Side-chain chemistry at the interface of a minibinder and a DUF4365 protein

A protein surface that mixes polar and nonpolar groups poses a chemical problem. Covering its nonpolar side chains is favorable, but covering its polar groups strips them of water, a cost that new hydrogen bonds must repay. The site considered here, on a bacterial DUF4365 domain-containing protein, is such a surface, with threonines and asparagines lying among phenylalanines, valines and a proline.

Target sequence: MMNVTQRMECLSTAYVQAVAAQAGFQVSRPPVDDDSVDGQFMGRAGRRPRLDFQIKATAQQAFIGADRITFPLSLKNYEDLRADCVVPRILIVLAMPENEAEWLAQSEAELILRRCAYWRSLAGEPATGNTTSVTVHIPRDRLFTPESLTDMMRRVEAEEPLWP

Starting sequence of the 75-residue minibinder: GVSARAMFDEESDEYLVFVRGDSYAELERMARNERIRRGGLAFARYFYGDEVPANPTVTMRIDDDGEFAVVVISN

A model of the two together, with the target as the first chain:
């Protein structure tokens, strides 16, 4: 039986894959998880854009402010994600309800995976003296949706910045 | 319950539970609060199950950014 952390990881992966599929992008996973990359979005046309991502989930409402998500990211993830890479990288945080019974609702009419994911790039963020974790903030107007993913992939293809 | 995030730090081999506070003074009070310490361990066990040590050492501190009280769980 999967523990709660494993279930949240699986649900957040499913969320990202569903959004990517709706936007028309493939998702691949690296065979070894050693670079703080959980997967890669892959464009199938044009210049074949690629975008790496790290996915996190939280059910903690205290982290979800009115204007931004406040999230303690491990030092390793922060350092890996702030690096200047040929393939850009983003952090995605799925905000889930505290009540596990609300994570997924199913009827014949619809499948609802609750609640909403948010994204940001950390590329170029400053080095830190922290030893364990770094607090990052994700503005709540930066929703991870098929539309925003499409825009990100267009920017990657055009070699435009993703952030701000 | 505790409004928190649990994570595992492979370098230190520790489970960390981050608990939000509204001020540094509140974080200091939380870091000395036995109920928060016990709640943090229960929270880690909820999230990680049997991966959490059966007889852990449980300490508390304020995180480097001064945003969270941190319950630290180790062997």
């Amino acid at each position: 039986m999967m523990n709660v952390t494993q279930r949240m990881e699986c649900l957040s992966t499913a969320y990202v894959q569903a959004v990517a599929a709706q936007a028309g992008f493939q998702v691949s996973r690296p065979p070894v998880d050693d670079d703080s990359v959980d997967g890669q979005f892959m464009g199938r046309a044009g210049r074949r854009p690629r975008l790496d991502f790290q996915i996190k989930a939280t059910a903690q409402q205290a982290f979800i402010g009115a204007d931004r998500i406040t999230f303690p990211l491990s030092l390793k993830n922060y350092e890996d994600l702030r690096a200047d890479c040929v393939v850009p990288r983003i952090l995605i945080v799925l905000a889930m309800p505290e009540n596990e019974a609300e994570w997924l609702a199913q009827s014949e009419a619809e499948l609802i995976l609750r609640r909403c994911a948010y994204w940001r790039s950390l590329a170029g963020e400053p080095a830190t003296g922290n030893t364990t974790s770094v607090t990052v903030h994700i503005p709540r107007d930066r929703l991870f949706t098929p539309e925003s993913l499409t825009d990100m992939m267009r920017r990657v293809e055009a070699e435009e910045p993703l952030w701000p | 319950g505790v409004s928190a995030r649990a994570m595992f730090d492979e370098e230190s081999d520790e489970y960390l539970v981050f608990v939000r506070g509204d001020s540094y003074a509140e974080l200091e009070r939380m870091a000395r609060n036995e109920r928060i310490r016990r709640g943090g361990l229960a929270f880690a066990r909820y999230f990680y199950g049997d991966e959490v040590p059966a007889n852990p050492t449980v300490t508390m501190r304020i995180d480097d950014d001064g945003e969270f009280a941190v319950v630290v769980i180790s062997n």

All structures and binding effects described here are predicted by computation, and none has been measured. Each variant is made by mutating the parent sequence, meaning the best binder up to that point.

1. For the F18I/R61S variant, the interface is predicted to bind far worse than that of the starting design. In the parent, Phe18 on the binder's second strand rests against target Pro72 and Ser133, while Arg61 on its third strand hydrogen-bonds to target Thr132. The variant cannot be placed reliably on the target, so its contacts are unknown. Both new side chains are shorter and may fail to reach their partners, but their effects cannot be separated. The starting design remains the parent.

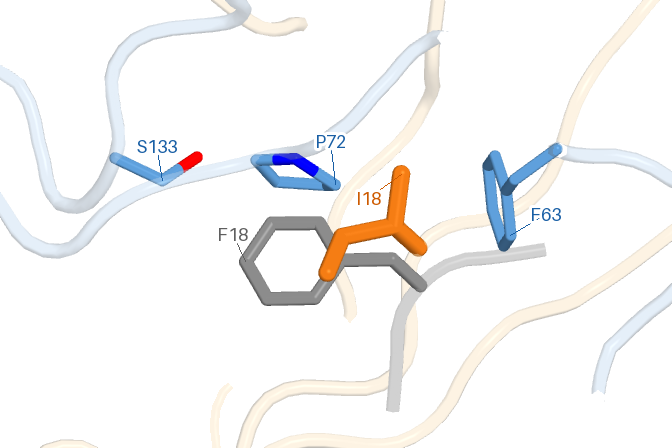
The F18I site near target Phe63, Pro72 and Ser133, with the old side chain in gray, the new one in orange and target residues in blue. Only one of the repeated predictions is pictured each time, with dashes for its possible hydrogen bonds; the description keeps to bonds found in a majority of the models.

2. According to the model, R5Q/R20K likely enhances binding. Arg5, on the binder's first strand, lies against target Phe63, Phe71 and Pro72, but its positive charge sits close to that of target Lys56. Gln5 keeps the packing, sheds the charge and forms hydrogen bonds with target Thr58 and the backbone of target Ala57. On the second strand, binder Lys20 retains the arginine's contacts with target Ala62 and Thr70 but not Phe63, and binder Met7 gains contact with target Pro72 and Leu73. Relief of charge repulsion is a plausible explanation, although neither mutation is tested alone. This variant becomes the parent sequence.

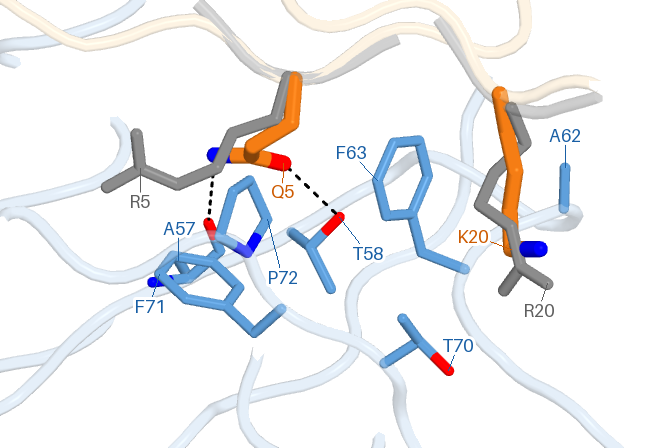
R5Q and R20K with target Ala57, Thr58, Ala62, Phe63, Thr70, Phe71 and Pro72.

3. Introduce F47Q and the result is a predicted improvement in binding. Phe47, in the binder's second helix, touches target Val4 and Met8 and hydrogen-bonds through its backbone to target Thr5. Gln47 gives up the nonpolar packing but keeps the backbone bonding, extends it to target Val4 and adds a side-chain hydrogen bond to target Thr5. The first turn of a helix typically has unpaired backbone NH groups, which may be why this part of the target suits a polar partner. F47Q is carried forward.

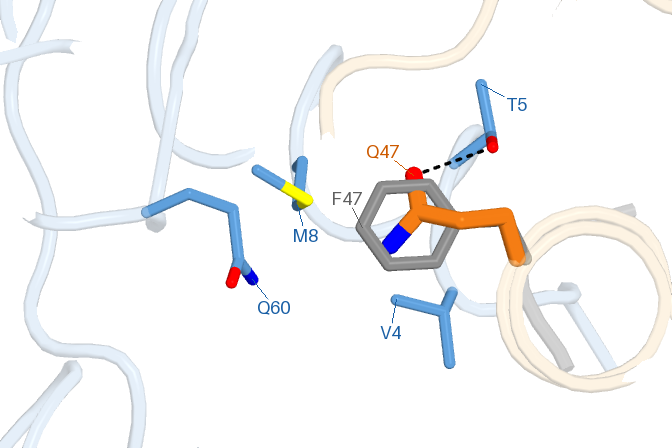
F47Q beside target Val4, Thr5, Met8 and Gln60.

4. Predicted binding after Q5L/D63N is far worse than that of the parent sequence. Binder Leu5 still meets target Phe63, Phe71 and Pro72, but its hydrocarbon side chain cannot bond to target Ala57 or Thr58. In a binder loop, Asn63 forms a hydrogen bond to target Thr135, which the aspartate only grazed, while binder Glu67 loses contact with that threonine. The decline could reflect a poor fit of the branched leucine, a disturbance of the loop, or both. Neither mutation is kept.

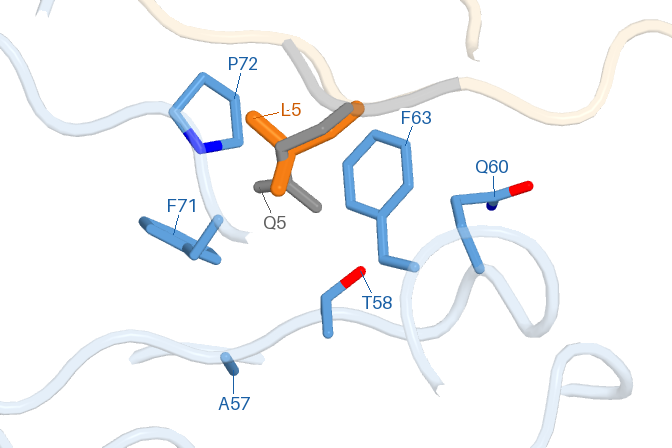
Q5L among target Ala57, Thr58, Gln60, Phe63, Phe71 and Pro72.

5. For the Q5K/F68I variant, the modelled interface binds far worse. Binder Lys5 touches target Gln60 and Phe63, having lost the glutamine's hydrogen bonds and its packing against target Phe71 and Pro72. Ile68, on the binder's fourth strand, keeps the phenylalanine's target partners, Phe63, Pro72 and Thr135. Elsewhere, binder Gln47 loses its bond to target Val4, and binder Asp65 and Glu67 loosen their hold on target Thr135. Restoring a positive charge at position 5 and removing a ring at position 68 could each contribute. The parent is unchanged.

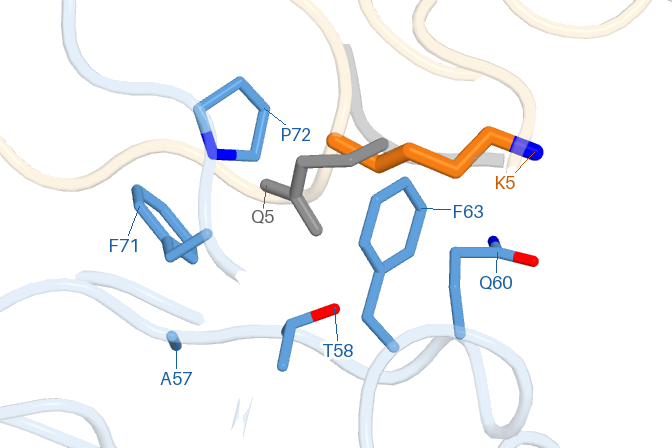
Q5K with target Ala57, Thr58, Gln60, Phe63, Phe71 and Pro72.

6. The model indicates that L16Q likely diminishes binding. Leu16, on the binder's second strand, only brushes target Thr132, and Gln16 makes no lasting contact with the target. So small a change in contacts does not explain the result, though leucine may help support the binder's own sheet. Leu16 stays.

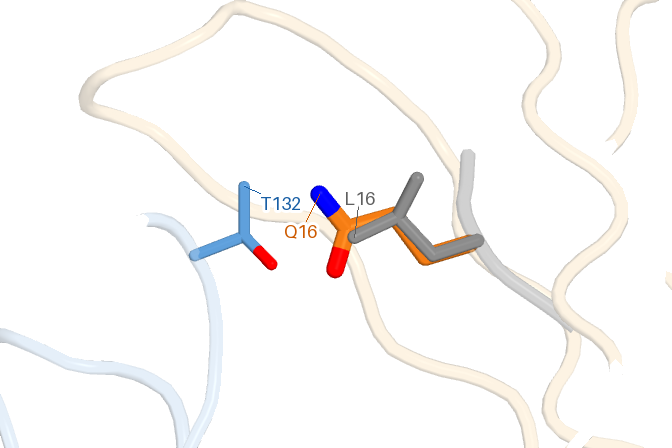
L16Q near target Thr132.

7. Introduce Q5Y and there is no appreciable shift in predicted binding. Binder Tyr5 packs against target Phe63, Phe71 and Pro72 without the glutamine's hydrogen bonds to target Ala57 and Thr58. Target Gln60 gains a bond to the backbone of binder Ser3 and loses contact with binder Phe43. The glutamine's hydrogen bonds thus appear replaceable, perhaps because an aromatic ring fits well among aromatic neighbors, and their loss alone is unlikely to explain variant 4. The parent retains Gln5.

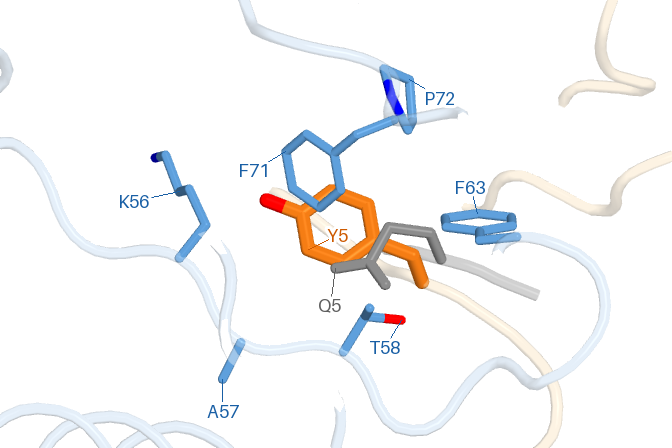
Q5Y among target Lys56, Ala57, Thr58, Phe63, Phe71 and Pro72.

8. Computed binding after S3P is on par with that of the parent sequence. Ser3, in the loop at the binder's amino terminus, hydrogen-bonds to target Gln60, whereas Pro3 leans against target Ala62. A hydrogen bond near a flexible chain end is often worth little, so a small nonpolar contact may be a fair exchange. The mutation is not adopted.

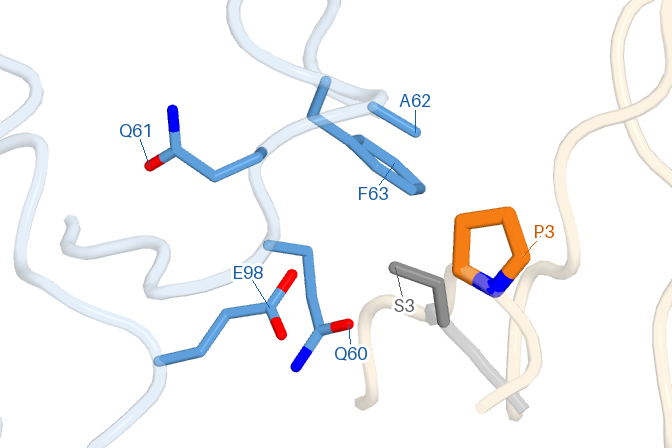
S3P near target Gln60, Gln61, Ala62, Phe63 and Glu98.

9. For the F43P/Y46W variant, the interface is expected to bind far worse. Both positions lie in the binder's second helix, where Phe43 contacts target Gln60, and Tyr46 lies against target Val4 and Glu100 and hydrogen-bonds to the latter. Neither replacement keeps a stable contact, and the binder shifts on the target. Binder Phe18 and Phe68 find new contacts, but binder Gln5 loses its hydrogen bonds and Gln47 its link to target Val4. Proline may distort the helix, and the bulkier tryptophan lacks the tyrosine hydroxyl, so either could be responsible. Both are discarded.

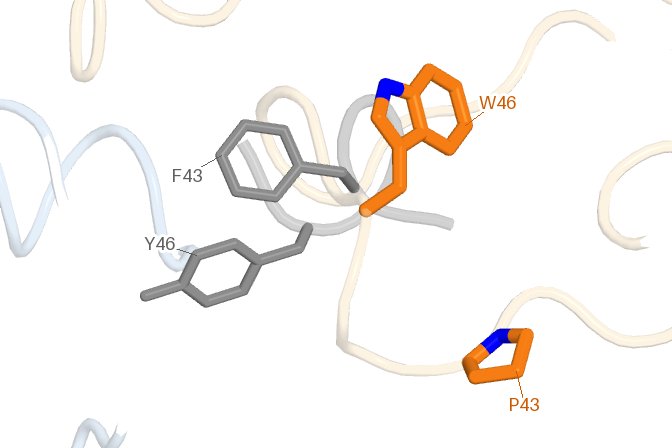
F43P and Y46W, with the old binder superimposed on the new pose and no target residue close enough to be drawn.

10. By the model's account, D65H likely weakens binding. From a binder loop, Asp65 hydrogen-bonds to target Asn130 and to both the side chain and backbone of target Thr135. His65 merely rests against that threonine. Binder Asp64 also loses a bond to target Thr131, and binder Gln5 its bond to target Ala57, although binder Met7 gains contact with target Leu73. A compact carboxylate can accept hydrogen bonds from several directions, an arrangement the imidazole ring probably cannot reproduce. Asp65 is retained.

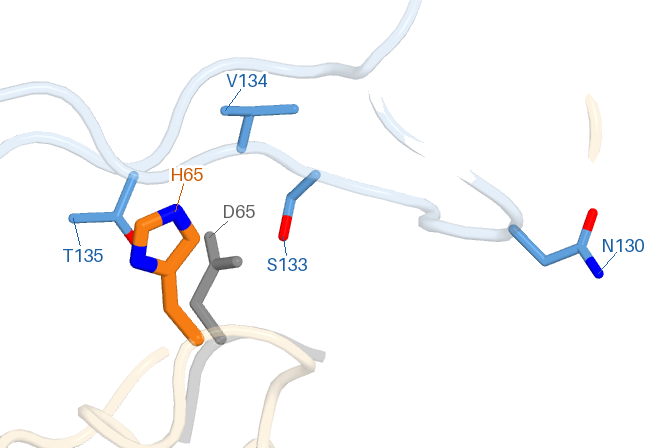
D65H beside target Asn130, Ser133, Val134 and Thr135.

11. Introduce K20P and predicted binding improves. On the binder's second strand, Lys20 contacts target Ala62 and Thr70, whereas Pro20 sits against target Phe63. Binder Asp65 loses its packing against target Thr135 but keeps its hydrogen bonds. Proline is usually unfavorable in a strand because it has no backbone NH to donate. Here its compact ring may suit the aromatic neighbor, and removing a flexible, charged side chain may also help. The variant becomes the parent sequence.

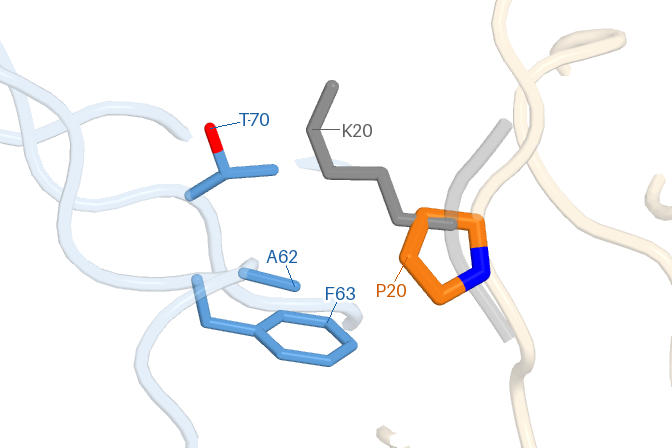
K20P with target Ala62, Phe63 and Thr70.

12. Modelled binding after Q47F/E67S is much worse than that of the new parent. Binder Phe47 recovers its packing against target Val4 and Met8 and still bonds to the target backbone, but its side chain cannot bond to target Thr5. In the binder loop, Ser67 scarcely reaches target Thr135, against which the glutamate packed. The direction agrees with variant 3, which favors glutamine at position 47, although E67S may add to the loss. The parent stands.

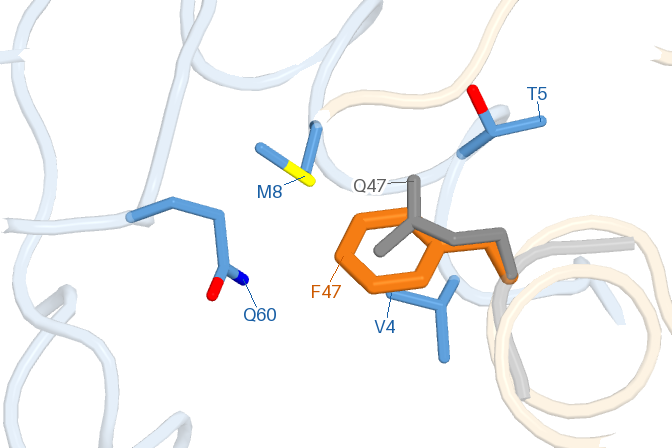
Q47F beside target Val4, Thr5, Met8 and Gln60.

13. For the A4N variant, the computed interface binds far worse. Ala4, in the binder's amino-terminal loop, makes only glancing contact with target Gln60 and Phe63. Asn4 instead presses against target Met8 and Ala57, and binder Asp65 regains its packing against target Thr135. Added contact is not necessarily favorable: the new amide forms no hydrogen bond with the target and may be losing water without compensation. Ala4 is kept.

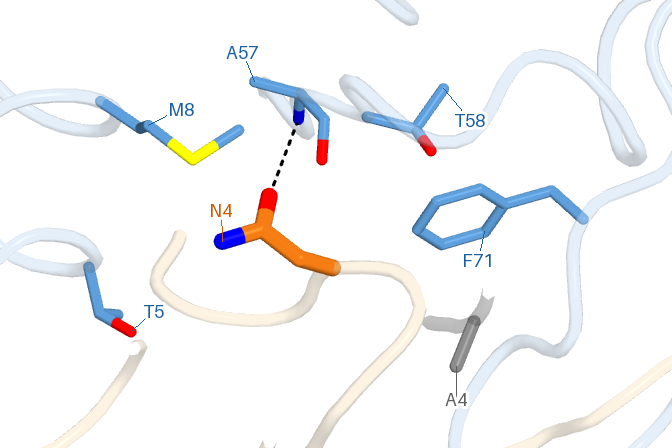
A4N near target Thr5, Met8, Ala57, Thr58 and Phe71, with the old binder superimposed on the new pose.

14. The model suggests that S3F/M7V greatly diminishes binding. Binder Phe3, like the serine in the current parent, hardly engages the target. On the binder's first strand, Met7 reaches target Ser74, but the shorter Val7 has no persistent partner. Binder Ala4 gains contact with target Phe63 as binder Pro20 loses it, and binder Phe68 parts from target Pro72. Losing methionine's reach may unsettle the sheet's packing against the target, but an effect of S3F cannot be excluded. Neither mutation goes forward.

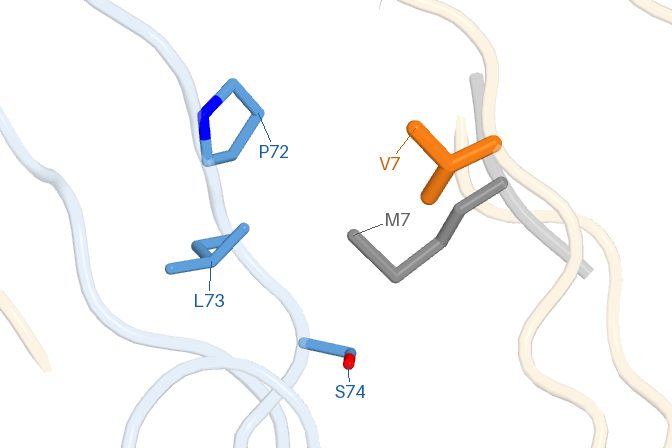
M7V near target Pro72, Leu73 and Ser74.

15. Introduce Q47F/E51H and the prediction is a steep decline in binding. Binder Phe47 touches target Met8 and preserves the backbone bonds, but again lacks the side-chain bond to target Thr5. In the following binder loop, Glu51 hydrogen-bonds to target Asn3, whereas His51 only skims target Asn3 and Gln6. Target Pro72 also trades contact with binder Phe68 for binder Met7. Both mutations remove polar partners from the target's amino-terminal segment, which plausibly accounts for the decline, though their shares are unknown. The parent is retained.

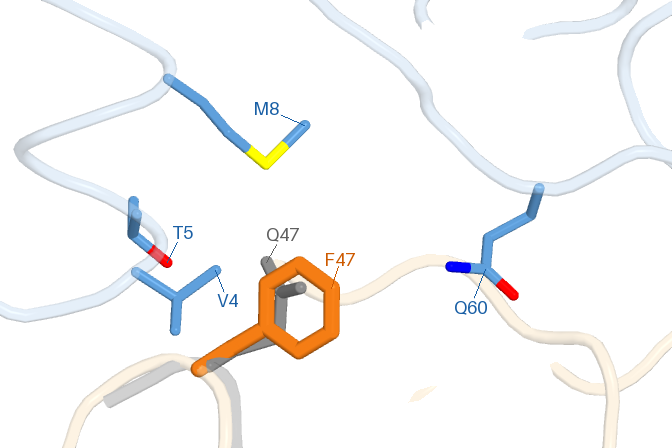
Q47F with target Val4, Thr5, Met8 and Gln60.

16. Predicted binding after S3I/D64Y falls far below that of the parent sequence. Binder Ile3 stays at the fringe of the interface, much as the serine does. Binder Asp64 lies against Asn130 in a target loop and hydrogen-bonds to the backbone and side chain of target Thr131, while Tyr64 keeps only the packing. New contacts made by binder Ala4, Leu16 and Asp65 do not make up the difference. The missing carboxylate is a reasonable suspect, although it is not tested separately. Both mutations are set aside.

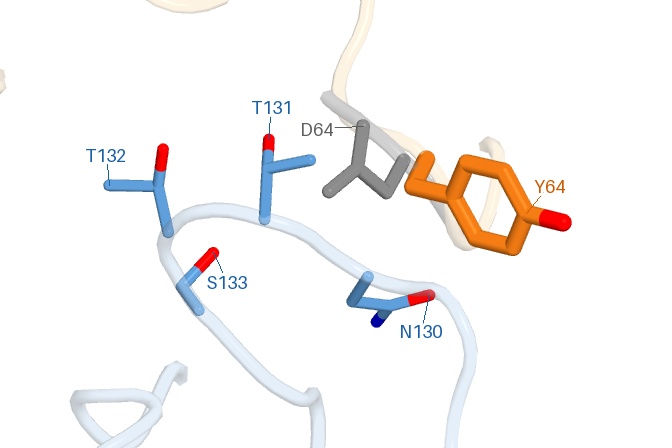
D64Y beside target Asn130, Thr131, Thr132 and Ser133.

The best design overall is variant 11, which differs from the start by R5Q/R20P/F47Q. It is predicted to bind far better than the starting design, and its interface is modelled with confidence.

Final sequence: GVSAQAMFDEESDEYLVFVPGDSYAELERMARNERIRRGGLAFARYQYGDEVPANPTVTMRIDDDGEFAVVVISN

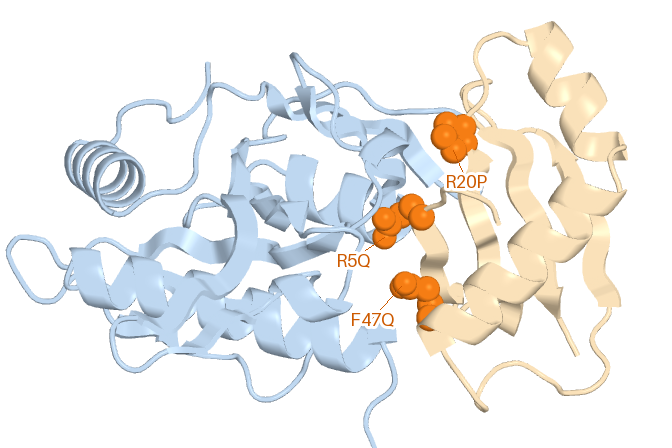
The final complex, with the target in pale blue, the binder in pale orange and the side chains changed by R5Q/R20P/F47Q as orange spheres.

Around target Phe63, Phe71 and Pro72, the predictions favor uncharged side chains that pack well. Binder position 5 accepts glutamine or tyrosine, and position 20 does better with proline than with lysine. Binder Phe18 and Phe68 complete this patch, with Met7 alongside, although each is changed only together with another residue. A small alanine is preferred to asparagine at binder position 4, and leucine to glutamine at position 16, while position 3 tolerates serine or proline.

On the polar flanks, the predictions favor well-matched hydrogen bonds. The target's amino-terminal segment is best met by binder Gln47, supported by Tyr46, Tyr48 and Glu51, with binder Phe43 covering target Gln60 nearby. The target stretch from Asn130 to Thr135 is met by the carboxylates of binder Asp64 and Asp65, together with Arg61 and Glu67. The modelled results argue against exchanging these polar groups for rings that only pack or for side chains too short to reach. More tentatively, because the evidence comes from paired mutations, they argue against a positive charge at binder position 5 and a proline within the second helix.